Client: What is the target, and where is its site?

Consultant: It is an Hpt domain-containing protein from Flammeovirga, possibly just one domain of it. The site is mostly helical, with hydrophobic side chains among polar and charged ones.

Client: The target sequence is: MDTLFFKTYSSIPLLKQNVWLKFKTFAREDQLKLLIETFGNDVHDLVDATRQGIAQNSKMKVKRSLHTLKGMAATVGASRLQFIAQKAESLDPQLIRKNHLIEEIEKCGNASVKEMNNS

The starting design, a 72-residue minibinder, is: MLHERLIRFARDAAEHMVPSPSAPFNEIVARILLDGLEEAGGGMPRDELEFARDVLERLIERSREAAREAAQ

Consultant: All the structures and changes in binding here are computed, not measured. Each variant is built on the running best and compared with it.

Client: Take R5Q, P24I and I32F. Binder R5 has no steady contact, P24 grazes target T38, and I32 rests against target F23, F26, A27, Q31 and L35. Do they reduce predicted binding?

Consultant: Yes, greatly, and no reliable pose emerges. Phenylalanine may be too bulky for the space around position 32, though the other substitutions could contribute.

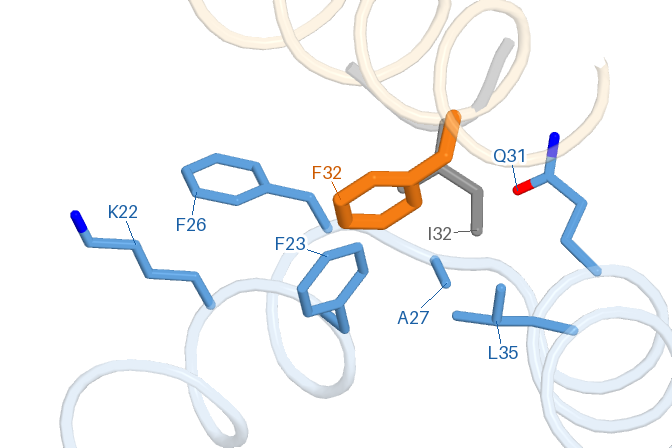
I32F by target F23, F26 and L35, with the old side chain gray, the new one orange and target residues blue. These views use one predicted model apiece and draw its polar contacts as dashes; a bond that most other predictions lack is treated as absent in the text.

Client: Next are M1D, V18A and P24D. Binder M1 has no steady contact, V18 lies against target H67 and T68, and P24 skims T38. Does predicted binding survive intact?

Consultant: Yes, and it improves greatly, making this the running best. D1 and A18 make no steady contact, and D24 only brushes target T38. The pose shifts: binder S22 meets target M72, I28 meets T38, and D47 forms a salt bridge with K22. The binder may be seating itself better, but no single substitution can be credited.

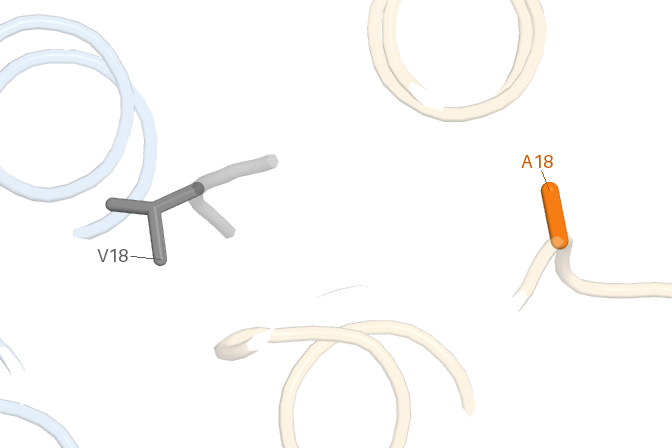
V18A, with the old binder laid onto the new pose and no target residue close enough to draw.

Client: Binder D35 has a salt bridge with target R28 and a hydrogen bond to Q31, L37 grazes F26, and F51 nestles against V19, K22, F23 and F26. Would D35Q, L37Y and F51L be a predicted gain or loss?

Consultant: A large loss. Q35 hydrogen-bonds to target Q31 and the F26 backbone but loses the salt bridge. Y37 and L51 make no steady contact, and the pose shifts. Losing the broad aromatic contact at 51 is a plausible cause.

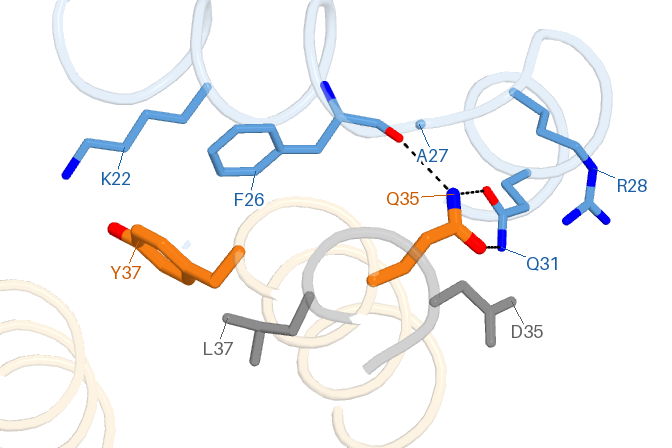
D35Q and L37Y near target F26, R28 and Q31.

Client: Binder V29 touches target F23 and T75, while E48 and A52 touch F26. Are V29N, E48S and A52Y likely to make the binder stickier?

Consultant: No, likely far less sticky, with no dependable pose. Asparagine may be too polar beside target F23, or tyrosine may crowd F26.

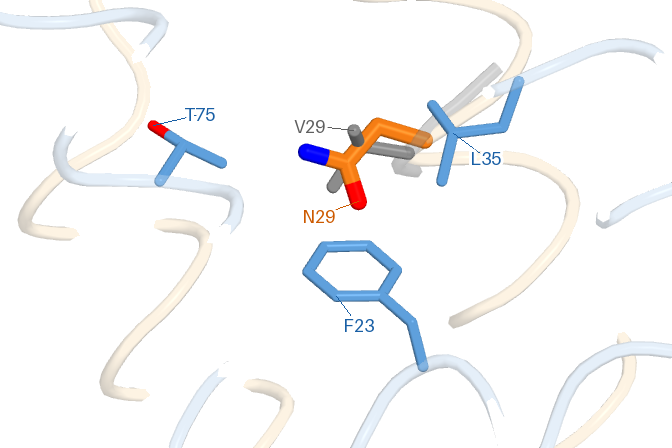
V29N with target F23, L35 and T75.

Client: Binder F25 sits against target L35, F39, M72, T75 and V76, I28 against L34, L35 and T38, and M44 against F26. In the model, do F25I, I28V and M44E tighten or loosen the complex?

Consultant: They loosen it greatly. I25 gains target T38 and a backbone hydrogen bond to D42 but loses T75 and V76. V28 keeps the same partners, E44 leaves F26, and binder D24 comes near the like-charged target D42. Thinner hydrophobic packing and repulsion may both contribute.

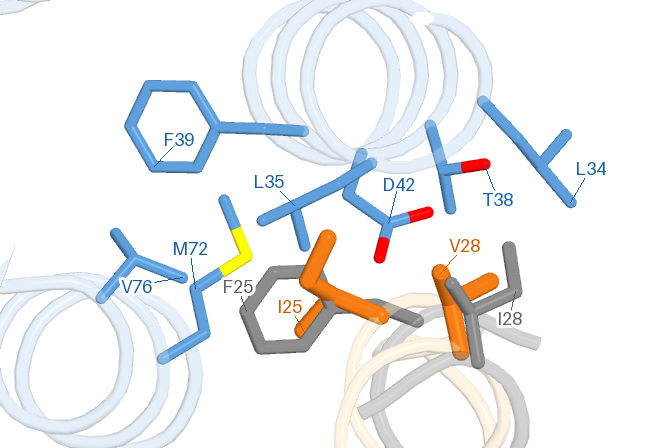
F25I and I28V among target L34, L35, T38, F39 and M72.

Client: Binder L33 leans on target F26, and E65 hydrogen-bonds to H67. Do L33Y and E65K reduce predicted binding?

Consultant: Yes, sharply. Y33 touches target F23 as well as F26, but K65 loses H67, and binder D47 loses its salt bridge with target K22. The larger ring may displace its neighbours, or the charge reversal may suit H67 poorly.

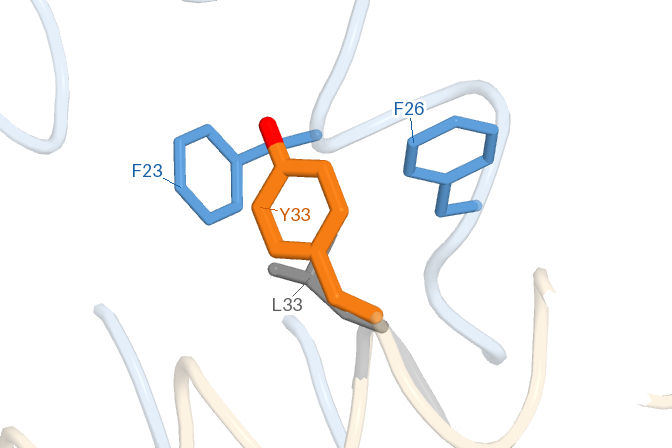
L33Y beside target F23 and F26.

Client: Binder G36 hardly reaches target F26, while R62 lies on G71 and hydrogen-bonds to T75. Does predicted binding survive G36R and R62M intact?

Consultant: Yes, and it improves, so this becomes the running best. R36 now rests on target F26, and M62 keeps G71 without the hydrogen bond. Binder R58 meets target T75, E48 meets K22, and the F25 backbone bonds to D42, though A52 leaves F26. Arginine's long stem may cover the ring, and methionine may suit the exposed backbone at glycine, but their effects are not separated.

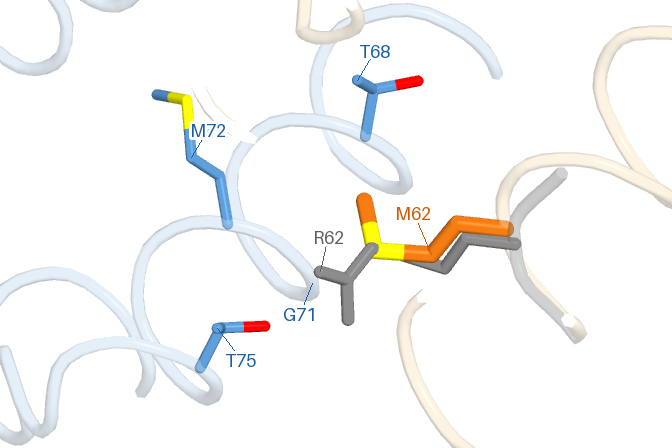
R62M near target T68, G71, M72 and T75.

Client: Binder D24 sits near the like-charged target D42, E65 bonds to H67, and E69 touches R64. Would D24N, E65N and E69D be a predicted gain or loss?

Consultant: A loss. N24 removes the repulsion and grazes target T38, N65 still bonds to H67, and D69 keeps R64 while adding a backbone hydrogen bond. Binder F25 loses its bond to target D42, but the contacts offer no clear explanation.

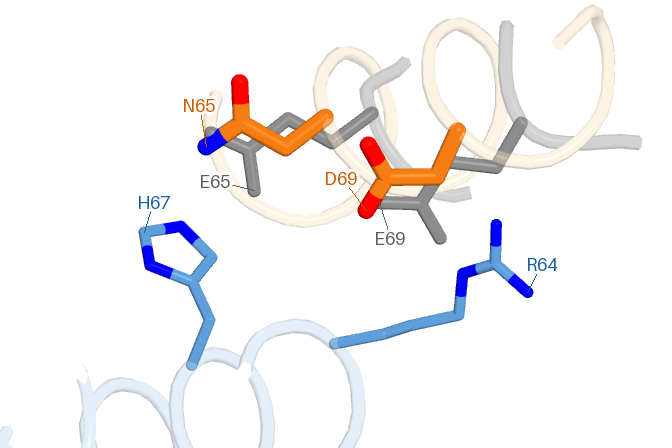
E69D and E65N with target R64 and H67.

Client: Binder S22 touches target M72, and L33 touches F26. Are S22N and L33R likely to make the binder stickier?

Consultant: No, likely much less sticky, and the pose becomes uncertain. Position 22 may have little spare room, and a charge at 33 may disrupt the packing around target F26.

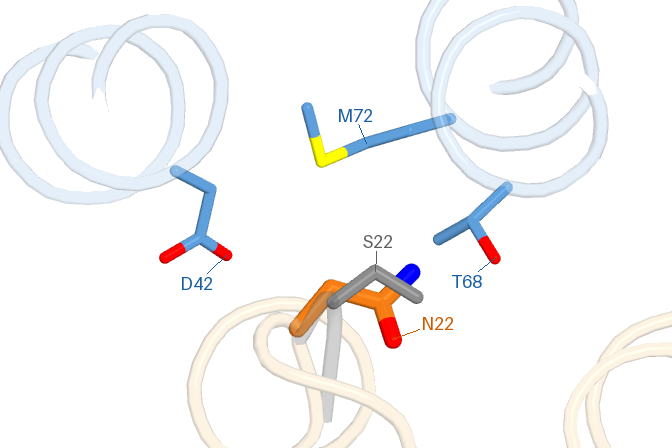
S22N near target D42, T68 and M72.

Client: Binder P21 contacts target L46, I28 contacts L34, L35 and T38, and E48 contacts K22 and F26. Do P21T, I28F and E48L tighten or loosen the modelled complex?

Consultant: They loosen it. T21 adds target D45, F28 trades T38 for Q31, and L48 keeps the same partners. Binder D47 loses its salt bridge with target K22, so weaker charge pairing around that lysine may outweigh the added hydrophobic bulk.

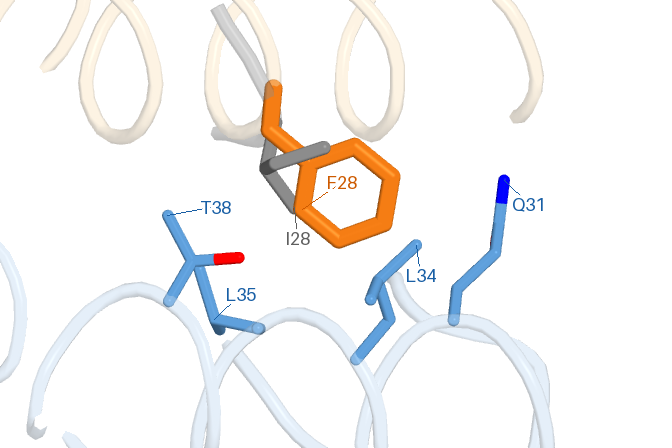
I28F with target Q31, L34, L35 and T38.

Client: Binder F25 touches target L35, F39, M72, T75 and V76, with its backbone bonded to D42, and D47 pairs with K22. Do F25L and D47N reduce predicted binding?

Consultant: No, it holds about level, and the running best stays. L25 keeps target L35, F39 and M72 and adds T38, giving up the rest. N47 only brushes K22. Apparently neither the ring nor this salt bridge is essential, so that bridge alone is unlikely to explain the earlier losses.

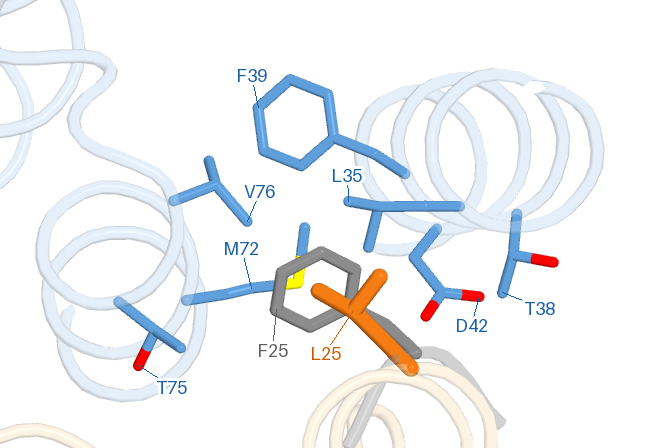
F25L among target L35, T38, F39, M72, T75 and V76.

Client: Binder R36 rests on target F26, and F51 on V19, K22, F23 and F26. Does predicted binding survive R36K and F51V intact?

Consultant: No, it weakens greatly. K36 still touches target F26, but V51 retains only K22. As with leucine at 51, the smaller side chain probably leaves the hydrophobic patch uncovered, though neither substitution comes alone.

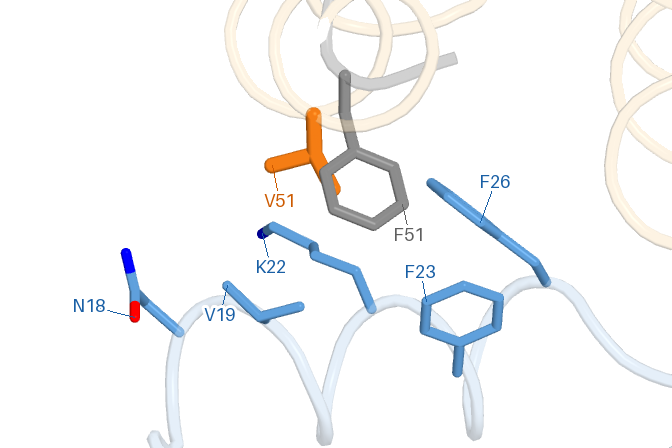
F51V beside target V19, K22, F23 and F26.

Client: Binder P19 has no steady contact, F25 occupies its pocket by target L35, F39 and M72, and R31 skims Q31. Would P19S, F25I and R31A be a predicted gain or loss?

Consultant: A loss. S19 and A31 change little at the interface. I25 keeps those pocket contacts but loses target T75, V76 and D42, and binder P21, S22 and E69 lose their contacts. Leucine gives up the same partners without evident cost, so isoleucine's branching near the backbone, or a looser loop without proline, may matter more.

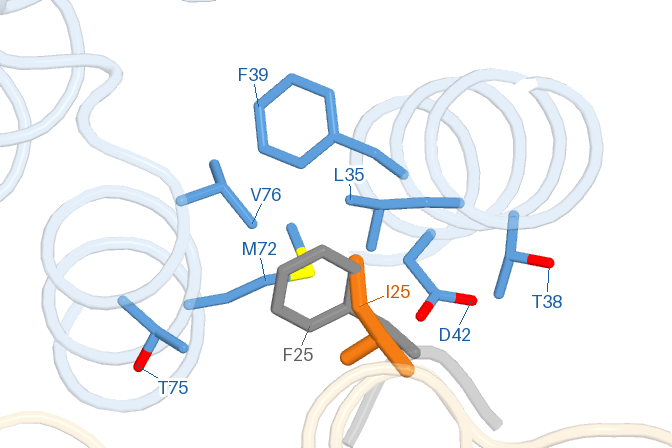
F25I among target L35, F39, M72, T75 and V76.

Client: Binder P21 touches target L46, and M62 touches G71. Are P21N and M62W likely to make the binder stickier?

Consultant: No, likely far less sticky. Both keep their partners, but binder F25 loses its bond to target D42, and E69 leaves R64. Tryptophan may prop the helices apart, or the loop may need proline's rigidity.

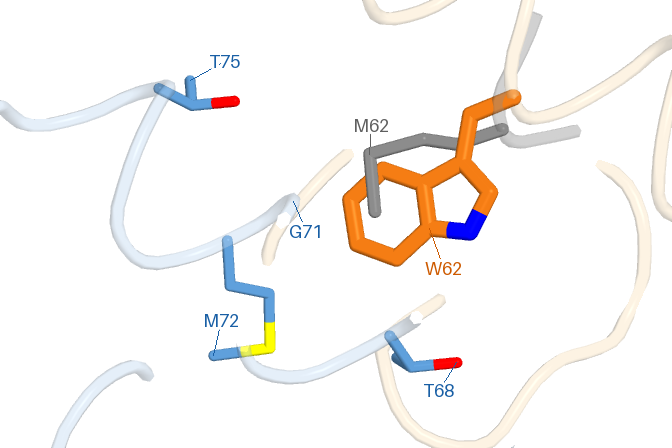
M62W near target T68, G71, M72 and T75.

Client: Binder I32 contacts target F26, A27, Q31 and L35, R36 contacts F26, and L59 grazes T75. In the model, do I32V, R36Y and L59F tighten or loosen the complex?

Consultant: They loosen it greatly. V32 no longer reaches target L35, Y36 stays on F26, and F59 still only grazes T75. Binder M44 leaves target F26, and E48 leaves K22. Valine may underfill its space while the new rings disturb their neighbours.

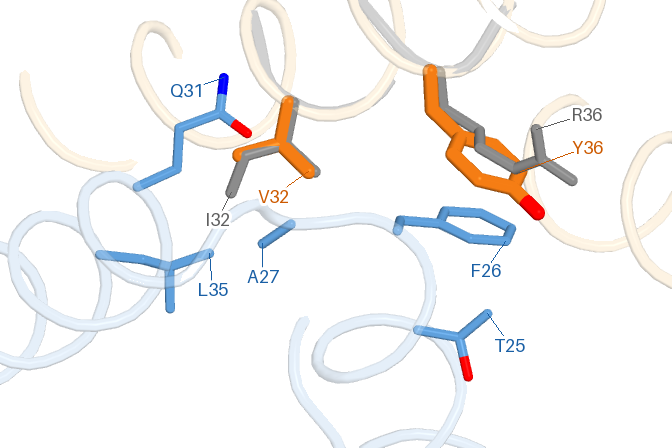
I32V and R36Y near target F26, A27, Q31 and L35.

Client: Binder L6 and S63 have no steady contact, while D35 pairs with target R28 and bonds to Q31. Do L6A, D35G and S63D reduce predicted binding?

Consultant: No, it is about unchanged, and the running best stays. None of the new residues makes steady contact, and binder M44 leaves target F26. The polar contacts at 35 seem dispensable, which points to L37Y or F51L for the earlier loss involving D35Q.

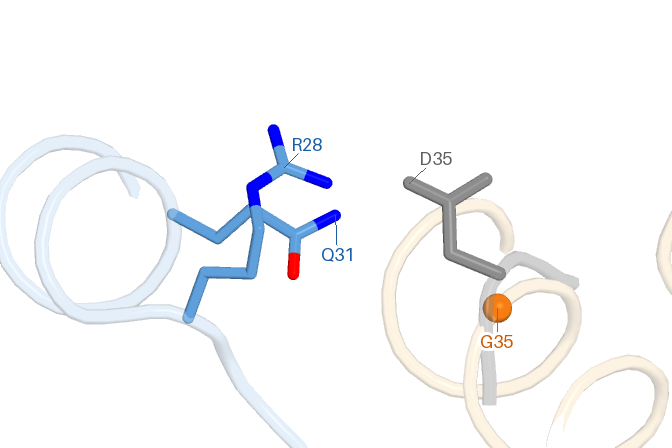
D35G with target R28 and Q31.

Client: Which design is best overall?

Consultant: The one carrying M1D, V18A, P24D, G36R and R62M. It has a confidently modelled interface and is predicted to bind far better than the start. Its sequence is: DLHERLIRFARDAAEHMAPSPSADFNEIVARILLDRLEEAGGGMPRDELEFARDVLERLIEMSREAAREAAQ

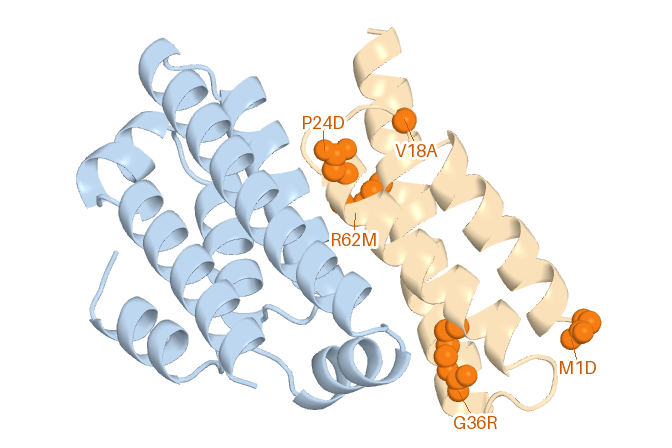
The final complex, with the target pale blue, the binder pale orange and side chains that differ from the start as orange spheres.

Client: What does this target want from a binder?

Consultant: The predictions favor hydrophobic packing from the binder's second and third helices, though grouped substitutions make each preference an inference. Position 25 takes phenylalanine or leucine against target L35, F39 and M72. Binder I28, V29, I32 and L33 supply medium-sized aliphatic side chains along target F23, F26, L34 and L35, and position 51 favors phenylalanine over target V19, K22, F23 and F26.

Around that core, they favor arginine at 36 on target F26 together with methionine at 62 on G71, proline and serine at 21 and 22, and glutamates at 65 and 69 by target H67 and R64. The salt bridges from binder 35 and 47 appear optional. They disfavor variants with smaller side chains at 51, isoleucine at 25, polar residues at 29 or 33, a size change at 32, or bulky rings at 28, 33 or 62.